Changing a minibinder's side chains against a CheY-like chemotaxis protein

The target is a CheY-like chemotaxis protein from Stella.

Target sequence: MDSASIAGIRIMIVEDEAMITLLLQDMLEEMGCIIAATAAGLDEALAAAETTALDIAILDVNLGGTETYPVADVLRRRGIPYVFSTGYGASTLHADHQGRPTLQKPFVERDLLRCIGQGLGRTAA

Starting minibinder: SSEEEKRRLRREIDRLLGQHKAIAENGHILMKDFEGLARFIEGWVAMDTVEALRAAVATLKRLLPAVERRIRAAAQ

Co-folded model of the target and the binder:
């Protein structure tokens, strides 16, 4: 599995824990990705999802008690792929988003690469 | 040996987590932010591989300057 496959990809990160956002940004930038936007709250995420030129989004399912499915709905309308990030336990996605690739915390680089590739519709090499 | 290397890496992780915790206690960063980072790092520690432990050390080291920049920006 090769990070070059996602180099140059523009990514939005929706995550309310600032240190996790920094960790994700660090990992993705090391893979050659471009962080097009970050958002820590639902309103900010909705605004960014409406207007930002991006290739894929990583959405934390729950932003401190508020779910991000409305952000996923905006991205779906725009035809932009998205994947979910979930907490440290088992998680069940809302029915409208079941089957979407999911990245369960904690994850390593290969999990992140695989999940993004799945979201983009790419096969692992 | 790999067990000696793992013990060394765990000690370094503990040291680095202590640095991040001190920043949270003394800066504008909420303890929630530290707790989220620590929980993620402990997940890597629980994998108990040299690869995951090295990733934890490298990540904790790389994040220190970013955390310092975040504190400076929040103070403005």
């Amino acid at each position: 599995m090769d990070s070059a496959s996602i180099a140059g990809i523009r990514i939005m990160i929706v995550e309310d824990e600032a240190m996790i956002t920094l960790l994700l940004q660090d990992m993705l930038e090391e893979m050659g990705c471009i962080i097009a936007a970050t958002a820590a709250g639902l309103d900010e995420a909705l605004a960014a999802a409406e207007t930002t030129a991006l290739d894929i989004a990583i959405l934390d399912v729950n932003l401190g008690g508020t779910e991000t499915y409305p952000v996923a709905d905006v991205l779906r309308r725009r035809g932009i792929p998205y994947v979910f990030s979930t907490g440290y336990g088992a998680s069940t996605l809302h029915a409208d988003h079941q089957g979407r690739p999911t990245l369960q915390k904690p994850f390593v680089e290969r999990d992140l690469l695989r999940c993004i590739g799945q979201g983009l519709g790419r096969t692992a090499a | 040996s790999s067990e000696e290397e793992k013990r060394r890496l765990r000690r370094e992780i503990d040291r680095l987590l202590g640095q991040h915790k001190a920043i949270a206690e003394n800066g504008h960063i909420l303890m929630k932010d530290f707790e989220g980072l620590a929980r993620f790092i402990e997940g890597w520690v629980a994998m108990d591989t040299v690869e995951a432990l090295r990733a934890a050390v490298a990540t904790l080291k790389r994040l220190l300057p970013a955390v310092e920049r975040r504190i400076r920006a929040a103070a403005q």

All structures and binding effects here are predicted by computation, and none is a laboratory measurement.

The first step is R39Q. Arg39, in the binder's second helix, forms a salt bridge with the target's Glu17 and rests against its Tyr88. Predicted binding hardly changes, so the starting design stays. Gln39 keeps the Tyr88 contact but gives up the salt bridge, which suggests that this charge pair contributes little.

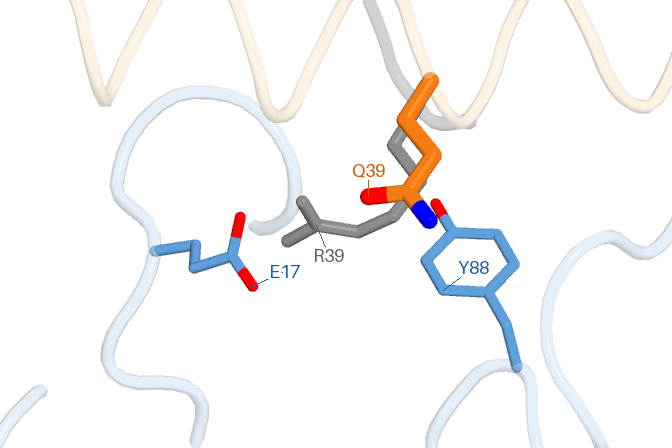
R39Q beside the target's Glu17 and Tyr88, with the old side chain in gray, the new one in orange and target residues in blue. Throughout, dashed lines are the polar contacts of just the one model drawn; the text follows the consensus of the predictions, so the two can differ.

The next step combines D33Y, L37Y and A66Y. In the second helix, Asp33 grazes the target's Ala18 and Met19, and Leu37 leans on Met19. Ala66, in the third helix, meets the target's Leu22. The variant comes out far behind in the prediction and is dropped. The model cannot place it reliably on the target. The added rings may crowd the interface, but no single replacement can be blamed.

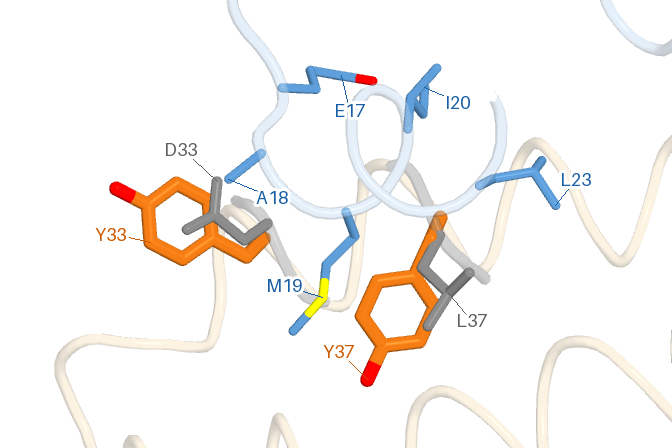
L37Y and D33Y near the target's Glu17, Ala18, Met19, Ile20 and Leu23.

R62H changes a third-helix arginine that lies along the target's Asp26 and Glu30 and makes salt bridges to both. By the model, this version is less likely to bind, and Arg62 stays. His62 touches only Asp26, the salt bridges vanish, and the binder's Leu63 loses the target's Leu23. Histidine is shorter and mostly uncharged, probably a poor match for this acidic patch.

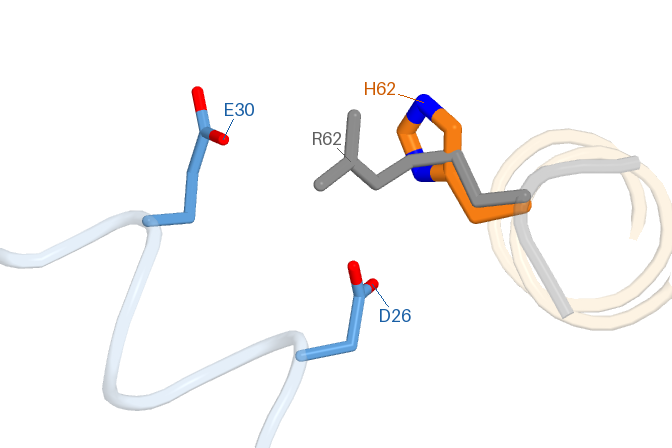
R62H with the target's Asp26 and Glu30.

T59V alters a third-helix threonine that sits against the target's Leu23. It is predicted to improve binding and becomes the best design so far. Val59 touches the same leucine, while the binder's Phe40 stops packing against the target's Tyr88. Valine has nearly the shape of threonine, with a methyl in place of the hydroxyl, so the likely benefit is a fully nonpolar surface facing a nonpolar partner.

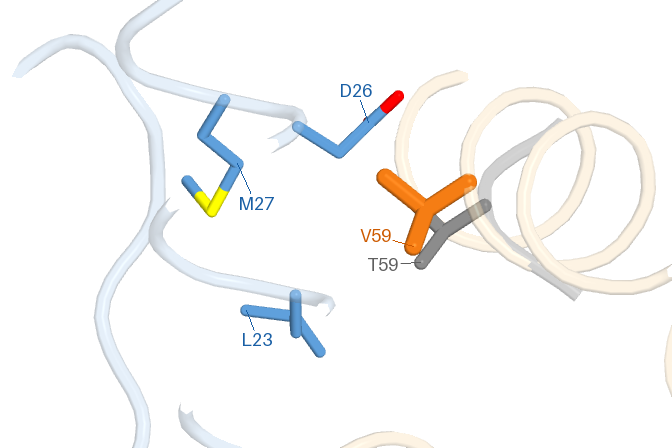
T59V among the target's Leu23, Asp26 and Met27.

G36L adds a side chain in the second helix, where Gly36 only skims the target's Glu17, Ile20 and Tyr88. The prediction is level with the best design so far, and glycine remains. Leu36 reaches Glu17, and contacts shift around it: the binder's Asp33, Leu37 and Leu63 gain partners, while its Phe40, Val59 and Val67 lose nonpolar ones. The gains and losses may simply cancel.

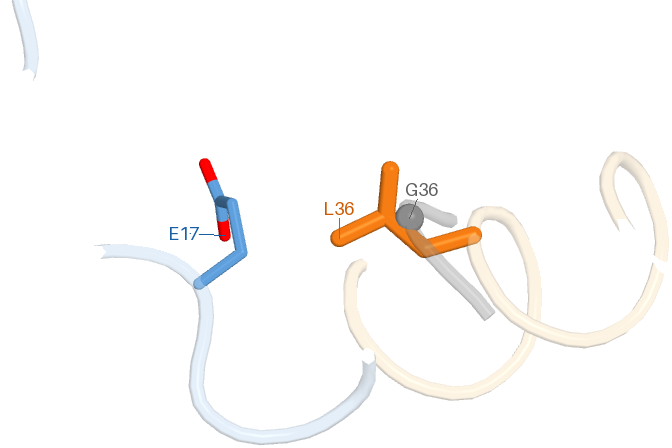
G36L next to the target's Glu17.

In L63E, the outgoing third-helix leucine nestles against the target's Leu22 and Leu23. The replacement is predicted to impair binding severely and is discarded. No dependable bound arrangement emerges. Burying a carboxylate between leucines is costly, and the target's nearby Asp26 could add repulsion.

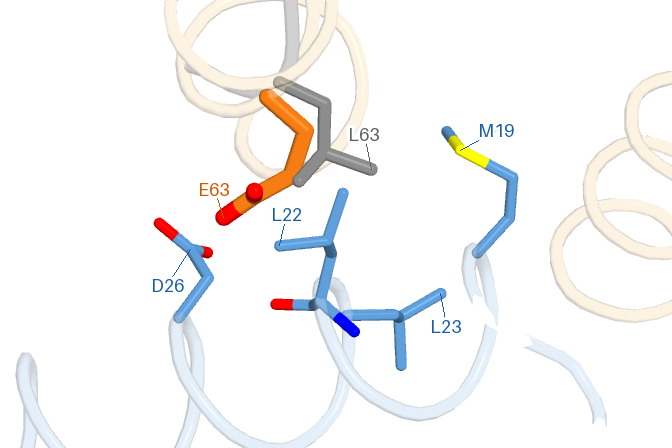
L63E, overlaid on the earlier design's pose, with the target's Met19, Leu22, Leu23 and Asp26.

R62Y returns to Arg62, which now contacts the target's Asp26 and Glu30, with a salt bridge to Asp26. The model finds the variant much less likely to bind, so arginine stays again. It yields no trustworthy complex to inspect. Taken with the histidine result, this suggests that the site needs a long, flexible, positive side chain and that a ring cannot substitute.

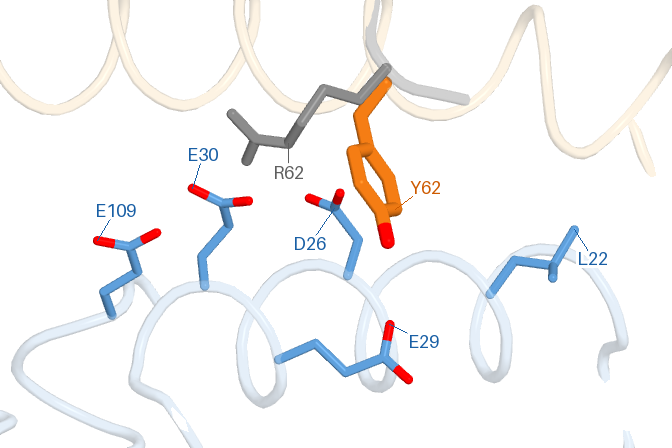
R62Y, superimposed on the earlier design's pose, near the target's Leu22, Asp26, Glu29, Glu30 and Glu109.

A66E lengthens Ala66, which at this point only brushes the target's Leu22. Predicted binding is essentially unchanged, and the replacement is left out. Glu66 makes fuller contact with Leu22. This position probably lies near the rim, where glutamate can keep its charge in water, an option it may lack at position 63.

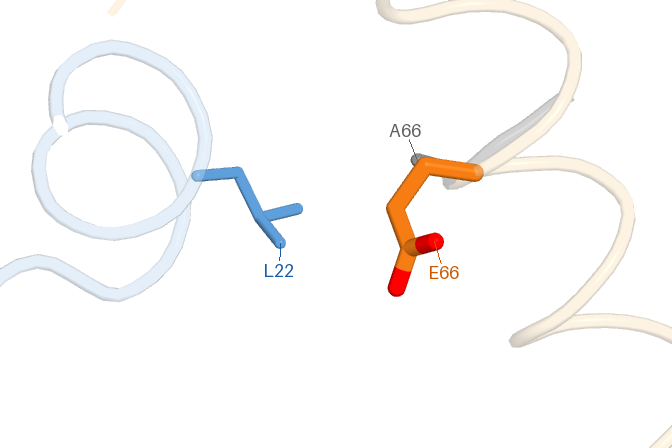
A66E beside the target's Leu22.

L37M swaps the leucine that leans on the target's Met19 for an unbranched side chain. It comes out behind in the prediction, and Leu37 is kept. Met37 still touches Met19, so the contacts do not explain the loss. Methionine's greater flexibility is one possible cost.

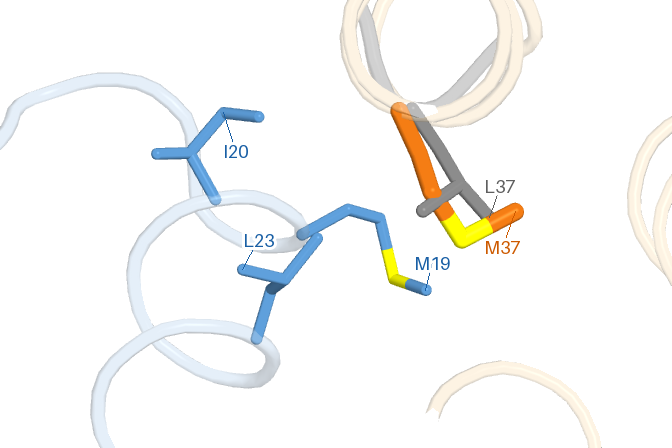
L37M with the target's Met19, Ile20 and Leu23.

R39E reverses the charge of Arg39, whose steady partner in the best design so far is the target's Tyr88. This is predicted to impair binding and is set aside. Glu39 retains the tyrosine contact. Since neutral glutamine was tolerated, the likelier problem is placing a negative charge close to the target's Glu17.

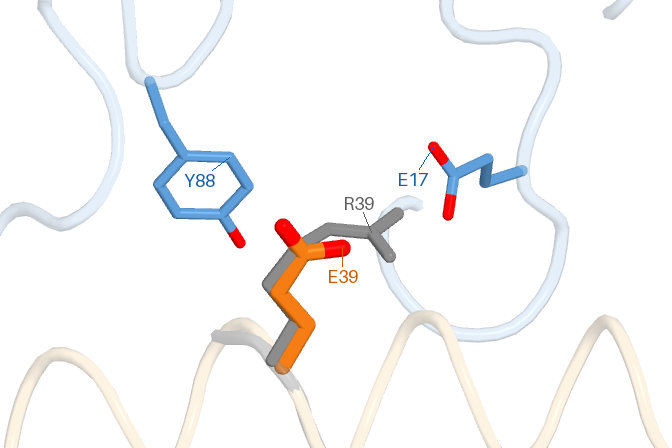
R39E near the target's Glu17 and Tyr88.

A52F puts a ring at a third-helix position where alanine has no consistent contact with the target. By the model, the result is less likely to bind, so alanine remains. Phe52 reaches the target's Val108, and the binder's Trp44 gains Pro106. However, the binder's Met47 loses Val108, Arg39 loses Tyr88 and Arg62 loses Glu30. The ring seems to win its contact by disturbing existing ones.

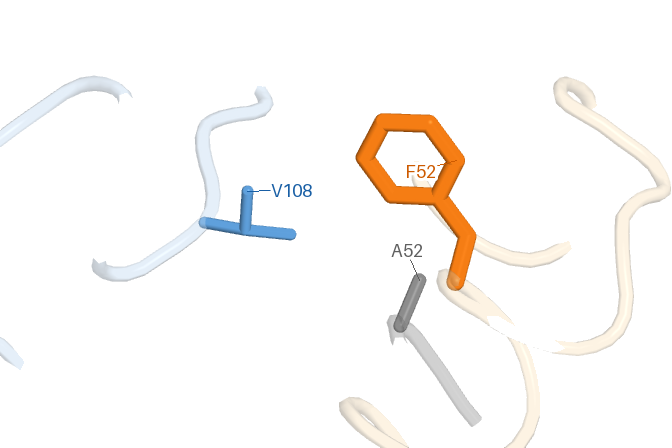
A52F and the target's Val108.

F40M, M47A and R70M come together in one step. In the second helix, Phe40 contacts the target's Ile20, Leu23, Lys105, Pro106 and Phe107 and makes a backbone hydrogen bond to Tyr88, while Met47 covers Pro106 and Val108. Arg70, in the third helix, grazes the target's Ala18 and Leu22. The prediction is about even, and the set is not adopted.

The binder shifts on the target. Met40 keeps only Ile20, Ala47 just skims Tyr88, and Met70 settles against Leu22. The binder's Trp44 loses its hydrogen bond to the Phe107 backbone, while its Arg62 gains a salt bridge to the target's Glu109. New contacts may offset lost ones, so this does not show that Phe40 is dispensable.

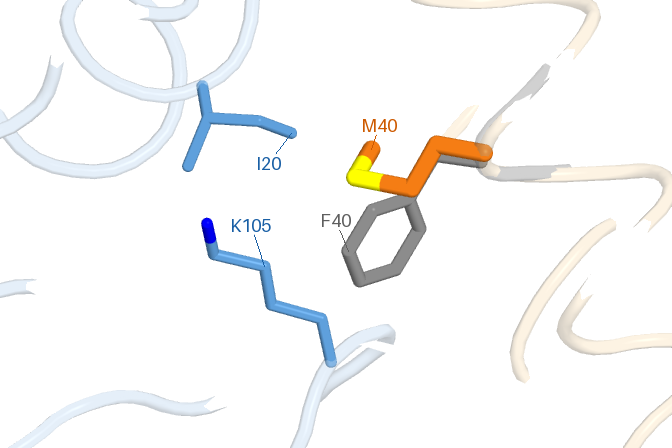
F40M with the target's Ile20 and Lys105, the old binder overlaid on the new pose.

E51Y replaces a third-helix glutamate that forms a salt bridge with the target's Arg110. The variant is neither ahead nor behind in the prediction, and Glu51 stays. Tyr51 lies against the same arginine. Aromatic rings often pair well with arginine, so one modest interaction may be standing in for another.

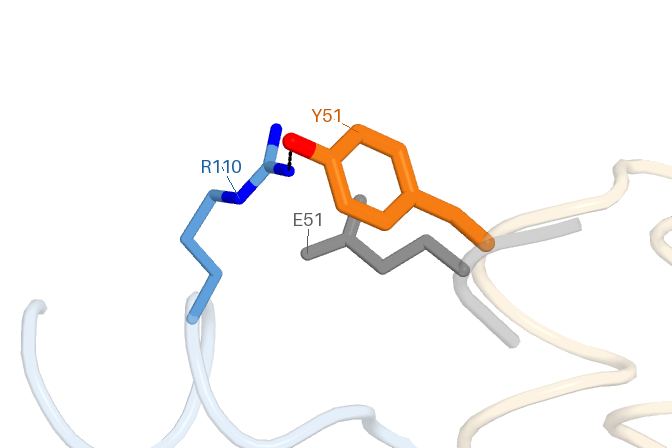
E51Y beside the target's Arg110.

L37F again changes the leucine facing the target's Met19. The model rates it about as likely to bind as the best design so far, which keeps its leucine. Phe37 touches both Met19 and Leu23, and the binder's Leu63 picks up the target's Asp26. There appears to be room for a ring, though the extra contact brings no clear benefit.

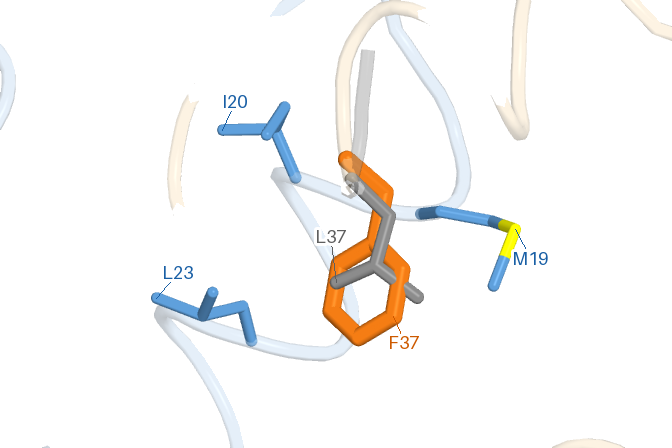
L37F among the target's Met19, Ile20 and Leu23.

L63W enlarges the leucine that sits against the target's Leu22 and Leu23. It comes out ahead in the prediction and is carried forward. Trp63 keeps Leu23, trades Leu22 for Met19 and hydrogen-bonds to the Met19 backbone. The binder's Arg62 gains a hydrogen bond to the backbone of Asp26, although its Phe40 and Trp44 lose theirs to the target's Tyr88 and Phe107. Tryptophan plausibly suits this spot because it offers a broad nonpolar face along with a ring NH that can pair with a backbone carbonyl.

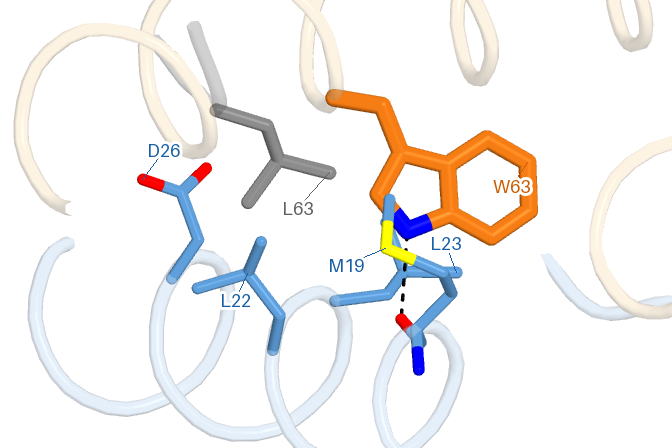
L63W with the target's Met19, Leu22, Leu23 and Asp26.

W44F trims the second-helix tryptophan resting on the target's Pro106, Phe107 and Val108. By the model, this design is more likely to bind, and it becomes the best design so far. Phe44 keeps the same partners, the binder's Met47 picks up Pro106, and its Arg62 exchanges the backbone hydrogen bond for packing against Asp26. Trp44 had already lost its own hydrogen bond, so a smaller, wholly nonpolar ring may fit this loop better. That advantage could depend on having Trp63.

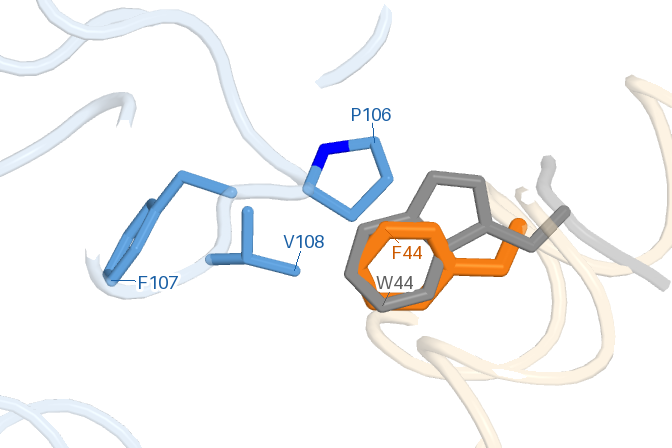
W44F against the target's Pro106, Phe107 and Val108.

G43K introduces a long, positive side chain in the second helix, where Gly43 is only in faint contact with the target's Pro106. Predicted binding holds steady, and glycine is retained. Lys43 stretches across the target's Tyr88 and Pro106 but forms no salt bridge. These added contacts are perhaps too exposed to matter much.

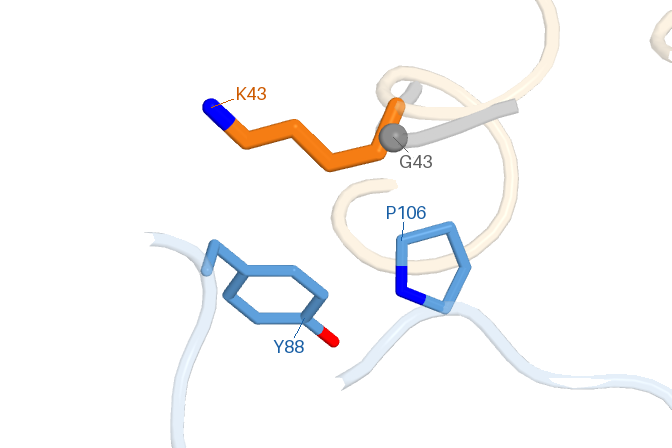
G43K near the target's Tyr88 and Pro106.

G43L tries a nonpolar side chain in place of the same glycine at the edge of the target's Pro106. The prediction again shows no real difference, so Gly43 stays. Leu43 contacts the target's Tyr88, Lys105 and Pro106, but the binder's Arg39 and Phe40 lose Tyr88, and its Met47 loses Pro106. Leucine seems mostly to take over surface that its neighbors already covered.

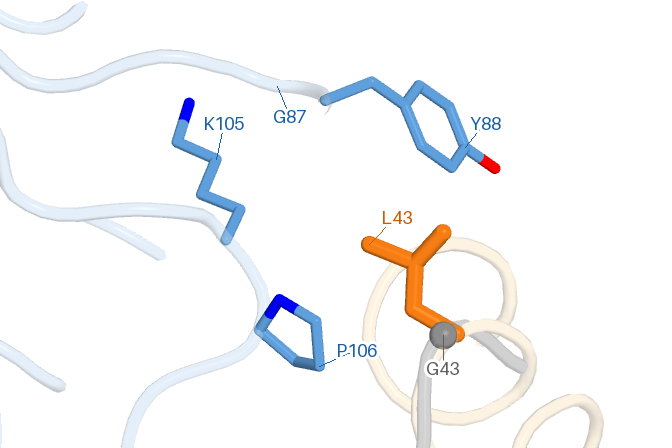
G43L with the target's Gly87, Tyr88, Lys105 and Pro106.

Another step combines L37I, M47Q and R70Q. Beforehand, Leu37 touches the target's Met19, Met47 its Pro106 and Arg70 its Leu22. The combination is predicted to improve binding and is kept. Ile37 holds on to Met19, while Gln47 only grazes Pro106 and Gln70 lightly meets Met19 and Leu22. The binder's Arg62 regains its hydrogen bond to the Asp26 backbone, and its Val67 loses Met19. The contacts offer no clear explanation, and none of these replacements was tested alone, so the credit belongs to the set.

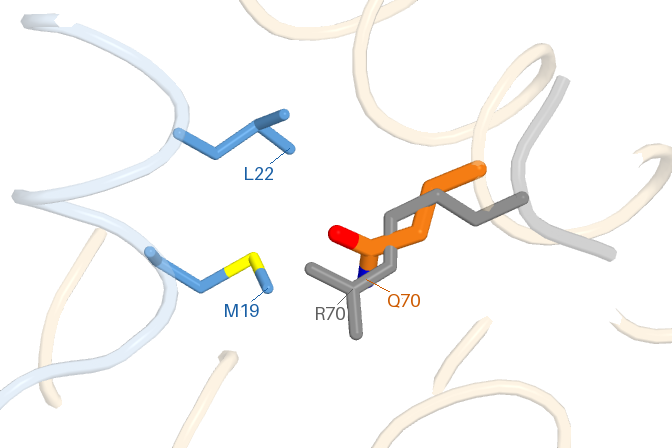
R70Q beside the target's Met19 and Leu22.

The overall best design carries L37I, W44F, M47Q, T59V, L63W and R70Q. It comes out far ahead of the start in the prediction, with a confidently modelled interface.

Final sequence: SSEEEKRRLRREIDRLLGQHKAIAENGHILMKDFEGIARFIEGFVAQDTVEALRAAVAVLKRWLPAVERQIRAAAQ

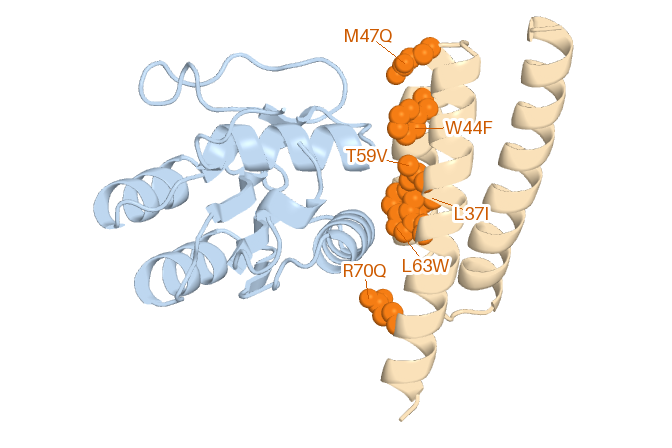
The whole final complex, with the target in pale blue, the binder in pale orange and side chains that differ from the start as orange spheres.

For this target, the predictions favor nonpolar cover over the helical patch of Met19, Ile20, Leu22 and Leu23. The binder supplies it with valine at 59 and tryptophan at 63, which also bonds to the Met19 backbone, supported by Ile37, Ala66 and Val67. Leucine and phenylalanine are also tolerated at 37. The binder's Phe40 spans from that patch to the target's loop at Lys105 to Phe107, and alongside Trp63, phenylalanine is preferred to tryptophan at 44, facing Pro106, Phe107 and Val108.

The acidic side of the site favors arginine at binder position 62. In the final model, it forms salt bridges with the target's Asp26 and Glu109, while the binder's Arg69 also pairs with Asp26. Binder position 39, near the target's Glu17, can be arginine or neutral glutamine.

The predictions argue against glutamate at binder positions 39 and 63, histidine or tyrosine at 62, methionine at 37, phenylalanine at 52, and tyrosines at 33, 37 and 66 together. The larger side chains tried singly at 36, 43, 51 and 66 make contact with the target but bring no predicted gain.